Designing a minibinder for ribosomal RNA small subunit methyltransferase J

The target is ribosomal RNA small subunit methyltransferase J from the Terrabacteria group, or possibly one domain of it.

Target sequence: MCLEAGGQSLRGDFTKLLPRLRPSALGRETLVRAARFRRTGGRSETCSETGDLAASAPGKPAEGDCRRSMFPQLTAVDATAGLGEDSLLLAAAGFHVQLCEYNPVIAALLRDALRRAAEIPELEEITGRMRLTEGDSRVLLRGLEEPPDLVLLDPMFPERRKNALSKKKLQLLQRLEQPCEDESGLLRAALDAGPRKIVIKRPVRGDFLAGRRPGYSITGKLIRYDCLVLPEHERMNRGECNHVEHE

Starting binder, 64 residues: MDRDEFERALAYLRRAGRRAAREDGDDLPAYERDLRAIREAWDRGDRDQVLLLSGAMFIRLRLD

In silico complex, binder last:
């Protein structure tokens, strides 16, 4: 798969991900499971029935019906985009993704891969939900005008001596050590952005980012996703987007 | 890819190559040759080759 990336496969090819983008395969992706927002267990479904959606603007598919109106357009920030595989999975799952990549070589490779993928019919809509910024994700996160729903962090920066055993797989999953040297600063910027959830990508055996215990974790074979869920009222109190009446 | 993006990527590779030569004893002339090839590809407008060579050098520097 794309994780075998030798020198040639760094020139990304998102078509290799197509089998994983099919709905059943996508739903089984550990990252997508970690990123999912579930319906509330309460009577939030009945808000469609009692919410008078039938009295809202006519012509909308959900007006008057108990549609899945609780699945709004979701936004995500991928603070360490790398070669963009994680962001592509999130975009395929429906997120509008703001990608951030600090390394200028990686950002250039990712931009090229996105451009080529946008010409592929099966990927056009997905890549249309993806926007790439080269830069420091801490600066990007602090500059957001409205809270994202999700922030994805992949702050892997092993010391070369600590990582002498593991070779190309682990190093290819890591971006560069320098952008992630300030774990507390990265996590603080993500928290201050006020998302509903922060998903933190860790080695299965790795410590918690900046010592912060997650609300829960979802563990794959090599990667653990630590999930921090922020209180809903804190997110709603942050942003100007709480003032938006229309979408 | 605009010129500013290219120059930032090339500058990163140059710094990484010099660091690898100093710290790991790698062949600095080989890195300088790679950097020249990347610049030459840029000068002739071959953006695909710029990306290919840059990725290859990036991988080599990470696996050393």
């Amino acid at each position: 798969m794309c994780l075998e990336a030798g020198g040639q496969s760094l020139r990304g090819d998102f078509t290799k991900l197509l089998p994983r983008l099919r709905p059943s395969a996508l739903g089984r992706e550990t990252l997508v499971r970690a990123a999912r927002f579930r319906r509330t267990g309460g009577r939030s479904e009945t808000c469609s029935e009692t919410g008078d959606l039938a009295a809202s603007a006519p012509g909308k598919p959900a007006e008057g019906d108990c549609r899945r109106s609780m699945f709004p357009q979701l936004t995500a920030v991928d603070a360490t985009a790398g070669l963009g595989e994680d962001s592509l999975l999130l975009a395929a799952a429906g997120f509008h993704v703001q990608l951030c990549e600090y390394n200028p070589v990686i950002a250039a490779l990712l931009r090229d891969a996105l451009r080529r993928a946008a010409e592929i019919p099966e990927l056009e809509e997905i890549t249309g939900r993806m926007r790439l910024t080269e830069g420091d994700s801490r600066v990007l996160l602090r500059g957001l005008e409205e809270p994202p729903d999700l922030v994805l962090l992949d702050p892997m920066f092993p010391e070369r001596r600590k990582n002498a055993l593991s070779k190309k797989k682990l190093q290819l999953l890591q971006r560069l050590e320098q952008p992630c040297e300030d774990e507390s600063g990265l996590l603080r910027a993500a928290l201050d952005a006020g998302p509903r959830k922060i998903v933190i990508k860790r080695p299965v055996r790795g410590d918690f980012l900046a010592g912060r215990r997650p609300g829960y974790s979802i563990t794959g074979k090599l990667i653990r996703y630590d999930c921090l869920v922020l209180p809903e009222h804190e997110r709603m109190n942050r942003g100007e987007c709480n003032h938006v009446e229309h979408e | 890819m605009d010129r500013d993006e290219f120059e930032r990527a090339l500058a990163y590779l140059r710094r990484a190559g010099r660091r690898a030569a100093r710290e790991d004893g790698d062949d600095l002339p080989a890195y300088e040759r790679d950097l020249r090839a990347i610049r030459e590809a840029w000068d002739r407008g071959d953006r695909d080759q710029v990306l290919l060579l840059s990725g290859a050098m990036f991988i080599r520097l990470r696996l050393d």

The target site includes a helix bearing P104, V105, I106 and A108, with N103 just before it and the charged R11, R111 and E134 nearby. The loop G7 to R11 and a helix bearing L172 to L176 also belong to the site. The binder approaches with its first and third helices.

All structures and binding outcomes here are computed predictions, not measurements. Each variant is made from the incumbent, the best design so far, and compared with it.

Problem: Binder L63, in the third helix, has no steady target contact. What does L63F do?

Solution: The variant is predicted to bind more tightly and becomes the incumbent. The pose shifts, but F63 also lacks a steady partner, so the contacts do not explain the gain.

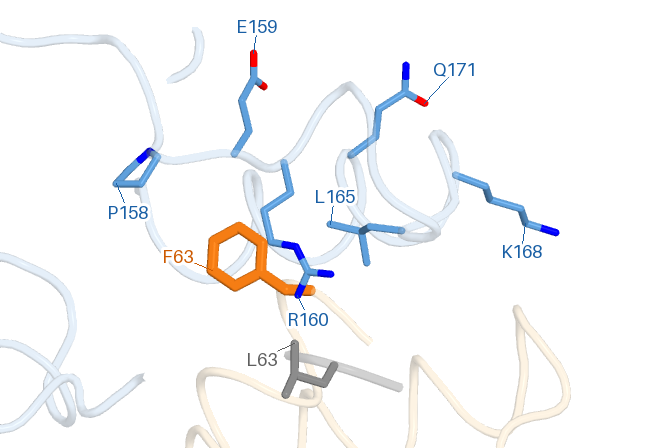
L63F near target P158, L165 and K168, with the old side chain gray, the new one orange and target residues blue. Throughout, dashed lines are the polar contacts of just the one model drawn; a bond that most other predictions lack is treated as absent in the text.

Problem: Binder R62, in the third helix, now only grazes target P158. How does R62Q fare?

Solution: This change is predicted to boost binding and is kept. Q62 makes no lasting contact, so any benefit from shedding the charge may come through the accompanying shift in pose.

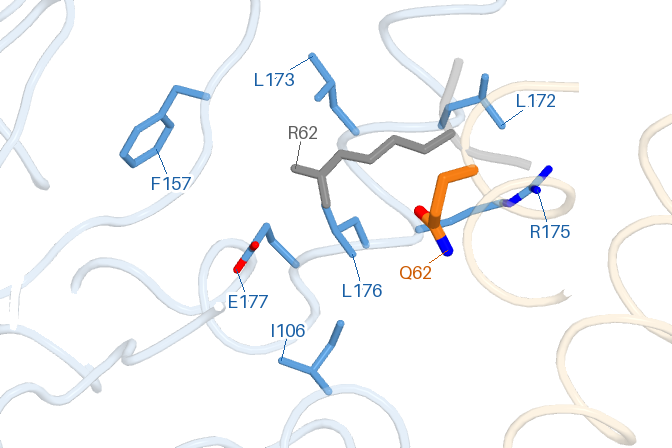
R62Q with target L172, L173, L176 and E177.

Problem: Binder I59, in the third helix, rests against target L10. What follows from I59K?

Solution: The variant is predicted to bind more weakly, and the incumbent stays. In a shifted pose, K59 touches target Q8 and L10. Lysine may be a poorer partner than isoleucine for that nonpolar leucine.

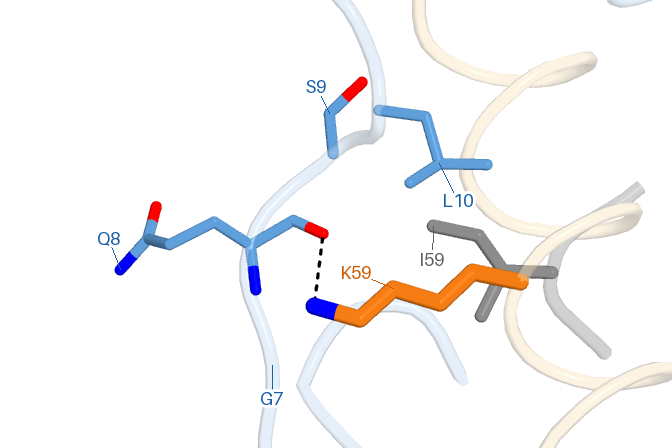
I59K beside target G7, Q8, S9 and L10.

Problem: Binder Y12, in the first helix, hydrogen-bonds to target N103 and lies against N103, P104 and V105. In the third helix, V50 has no steady contact, L52 meets target Q8, and S54 brushes target V105. What do Y12R, V50A, L52A and S54M do together?

Solution: They are predicted to diminish binding greatly and are dropped. The pose shifts, and R12 keeps target P104 and V105 but loses N103. A50 stays free, A52 grazes target S9, and M54 meets target V105. The lost hydrogen bond may matter, though no change is isolated.

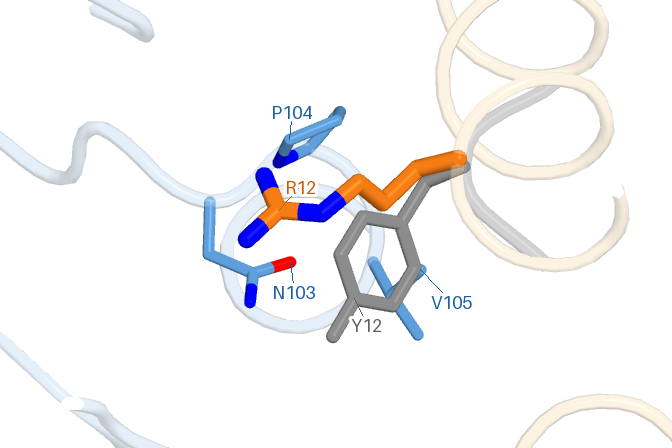
Y12R at target N103, P104 and V105, with the old binder laid onto the new pose.

Problem: Binder Y12 holds target N103, P104 and V105. In the third helix, L61 skims target L172, while L53 and Q62 lack steady partners. What about Y12S, L53V, L61Y and Q62W?

Solution: This variant is predicted to bind far more weakly and is set aside. No reliable pose emerges, so blaming the missing tyrosine ring is only an inference.

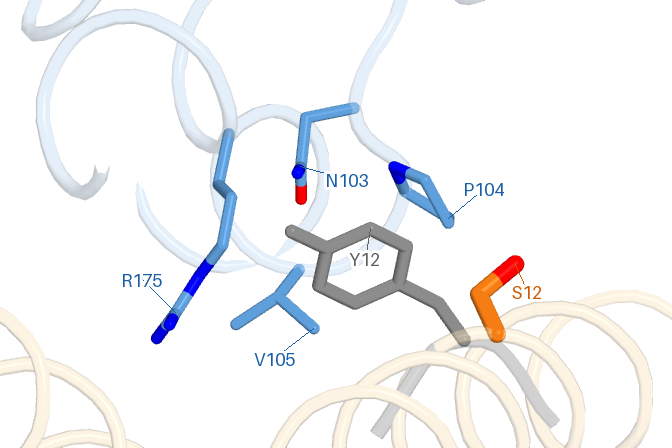
Y12S near target N103, P104 and V105, with the variant laid onto the earlier pose.

Problem: Binder D24, in the first helix, grazes target Q171, and D34, in the second, has no steady contact. L52 meets target Q8, and L61 skims target L172. How do D24S, D34G, L52A and L61M fare?

Solution: The set is predicted to diminish binding sharply, so the incumbent stands. As the pose shifts, S24 grazes target R175 and M61 grazes target L172 and L176, while G34 and A52 hold nothing. Lost packing at position 52 or a helix loosened by glycine could contribute.

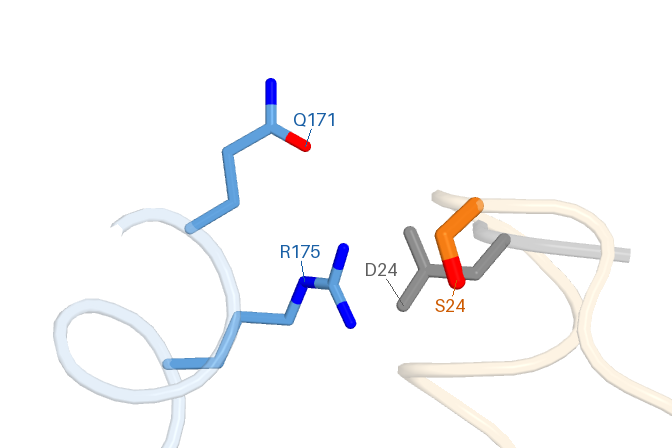
D24S with target Q171 and R175.

Problem: Binder R8, in the first helix, forms a salt bridge with target E134. L52 meets target Q8, while D24 and the terminal D64 brush target Q171 and K168, respectively. What comes of R8L, D24N, L52V and D64F?

Solution: The variant is predicted to bind much more weakly and is discarded. The pose moves, leaving N24 free and only glancing contacts for L8 with target P104 and E134, V52 with target R11, and F64 with target L172. The broken salt bridge is one plausible cause.

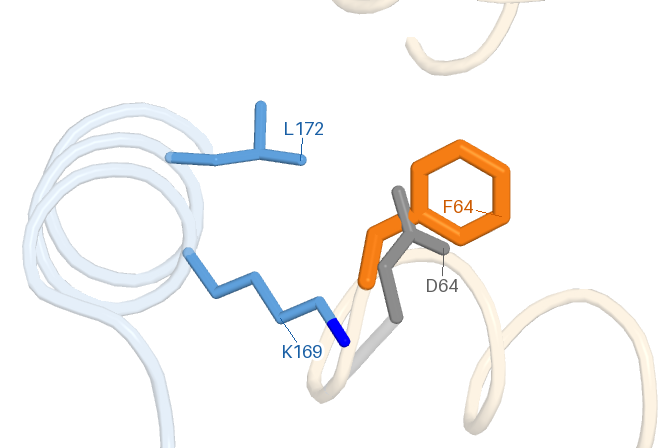
D64F near target K169 and L172, with the old binder laid onto the new pose.

Problem: Binder F63 has no steady target partner. What happens on reverting it with F63L?

Solution: The reversal is predicted to diminish binding greatly, so F63 stays. L63 grazes target L3, and binder I59 gains target G6. These contacts do not explain the loss, but the result again favors the aromatic ring.

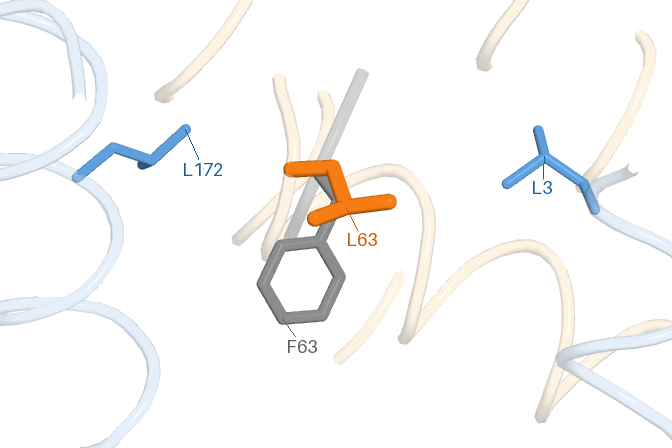
F63L with target L3 and L172.

Problem: Binder Y12 bonds to target N103 and covers P104 and V105. What does Y12N do alone?

Solution: The variant is predicted to bind far more weakly, and Y12 is retained. No dependable pose results. Asparagine can form hydrogen bonds but probably lacks the reach and broad packing surface of tyrosine.

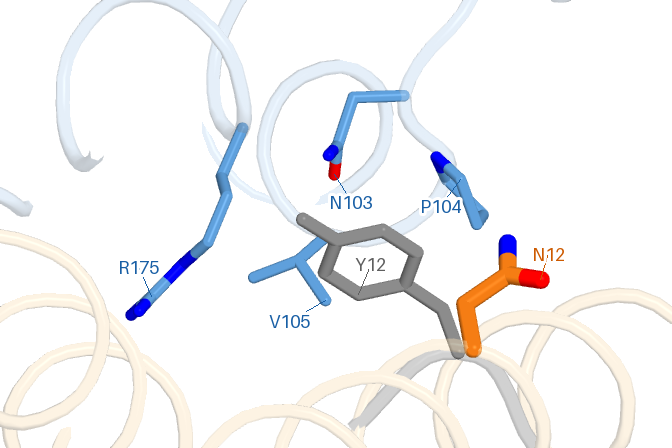
Y12N near target N103, P104 and V105, with the variant laid onto the earlier pose.

Problem: Binder R8 pairs with target E134. What is the effect of R8V?

Solution: This single change is predicted to diminish binding severely and is not kept. The binder cannot be placed with confidence. Valine, like leucine earlier, cannot form the salt bridge, suggesting that a long, positive side chain matters here.

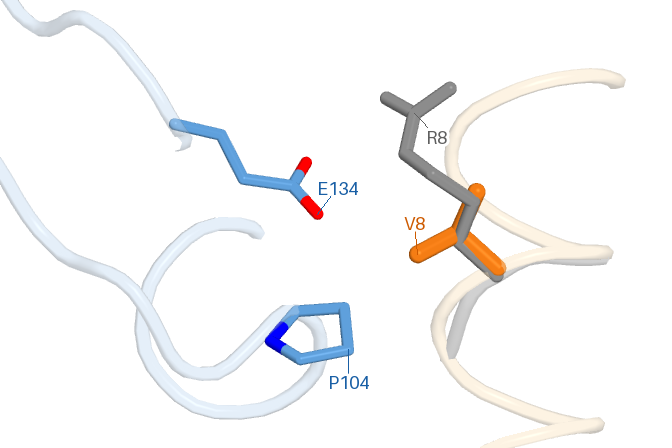
R8V near target P104 and E134, with the variant laid onto the earlier pose.

Problem: Binder R19, in the first helix, and Q62 have no steady contacts. S54 brushes target V105, and I59 rests on target L10. What do R19L, S54F, I59K and Q62F bring?

Solution: The variant is predicted to bind more tightly, and all four changes enter the incumbent. In a shifted pose, L19 lies against target L172, R175 and L176, F62 against target L172, L173 and L176, and F54 against target A108. K59 runs along target G7 to S9, hydrogen-bonding to the G7 backbone, and binder Y12 gains a hydrogen bond to target E177. Burying the target's leucines plausibly helps, though no single change can take credit. K59, unfavorable alone, may suit this pose or simply be outweighed.

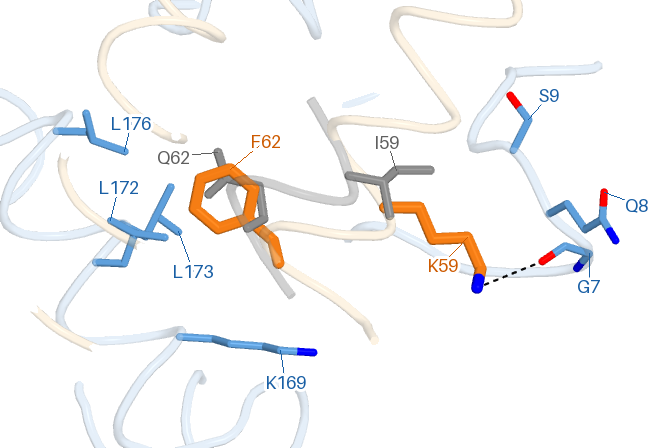
Q62F and I59K with target G7, Q8, S9, L172, L173 and L176.

Problem: Binder F54 sits against target A108. How does F54M compare?

Solution: Predicted binding is about the same, and F54 stays. M54 just reaches target V105, and binder G55 loses a backbone hydrogen bond with target L10. The ring seems dispensable when another sizeable nonpolar group replaces it.

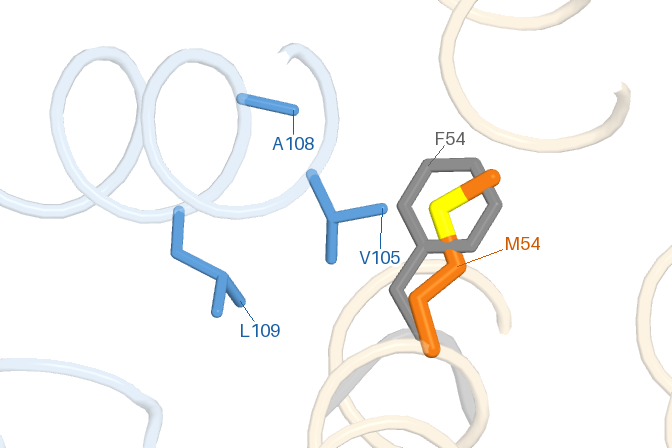
F54M with target V105, A108 and L109.

Problem: In the first helix, binder R15 and A16 touch target L176, and R15 bonds to the backbone of target R175. In the third, D48 pairs with target R11, and F58 contacts target L10, N103, V105 and I106. What do R15M, A16F, D48H and F58V do?

Solution: Together they are predicted to diminish binding, leaving the incumbent in place. The pose shifts. M15 keeps target L176 without the backbone bond, F16 adds target L172, and H48 trades the salt bridge for a hydrogen bond. V58 touches target V105, I106 and L109, while binder F62 loses target L172 and L176. Poorer polar pairing and lost aromatic packing may both contribute.

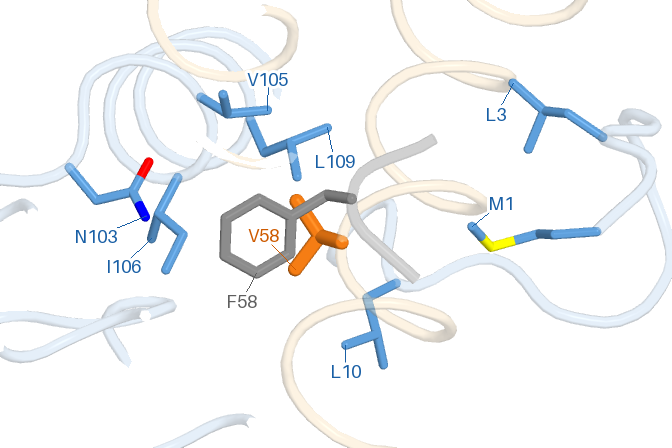
F58V among target L10, N103, V105, I106 and L109.

Problem: Binder F58 nestles among target L10, N103, V105 and I106. What does F58Y do?

Solution: The variant is predicted to bind about as tightly, so F58 remains. Y58 keeps the nonpolar contacts and hydrogen-bonds to target N103. That bond may only repay the cost of removing water from the hydroxyl.

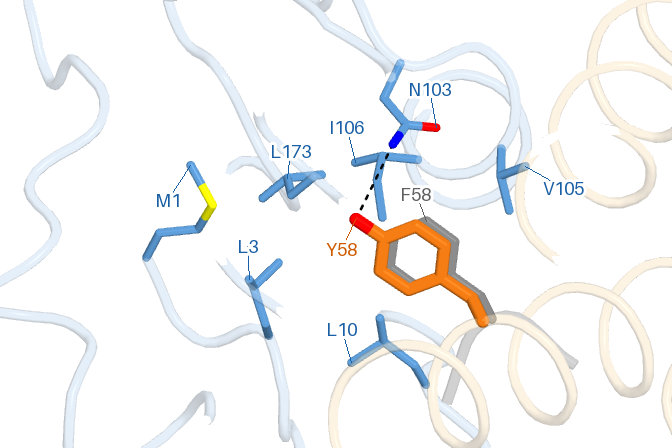
F58Y among target L10, N103, V105 and I106.

Problem: Binder F63 now leans on target L165. What follows from F63Y?

Solution: Predicted binding is essentially unchanged, and the incumbent stays. Y63 contacts target A164 instead, suggesting room for either ring.

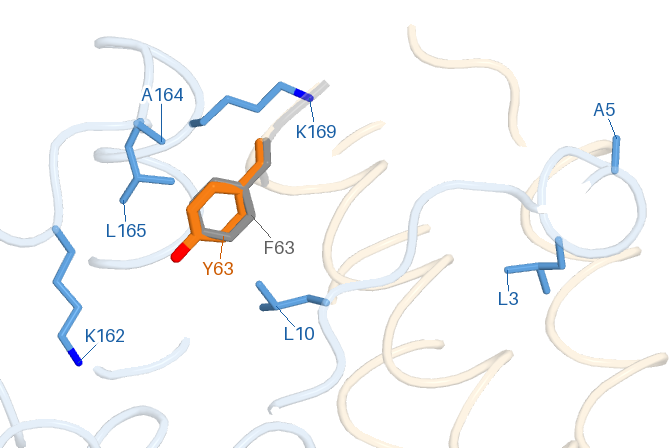
F63Y near target A164 and L165.

The best design carries R19L, S54F, I59K, R62F (by way of Q62) and L63F. It is predicted to bind far more tightly than the start, with a confidently modelled interface.

Final sequence: MDRDEFERALAYLRRAGRLAAREDGDDLPAYERDLRAIREAWDRGDRDQVLLLFGAMFKRLFFD

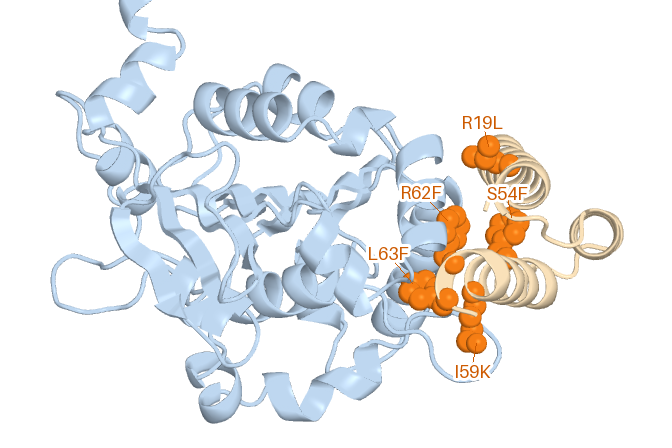
The final complex, with the target pale blue, the binder pale orange and side chains that differ from the start as orange spheres.

The predictions favor a binder with tyrosine at position 12, against target N103, P104 and V105, and arginine at 8, paired with target E134. They also favor an aromatic ring at binder position 63. Phenylalanine or tyrosine serves at 58, and phenylalanine or methionine at 54. On evidence from combined changes only, they favor nonpolar side chains at 19 and 62 over target L172 and L176, and aspartate at 48 opposite target R11. They argue against short replacements at binder positions 8 and 12, leucine at 63, arginine at 62, and lysine at 59 introduced on its own.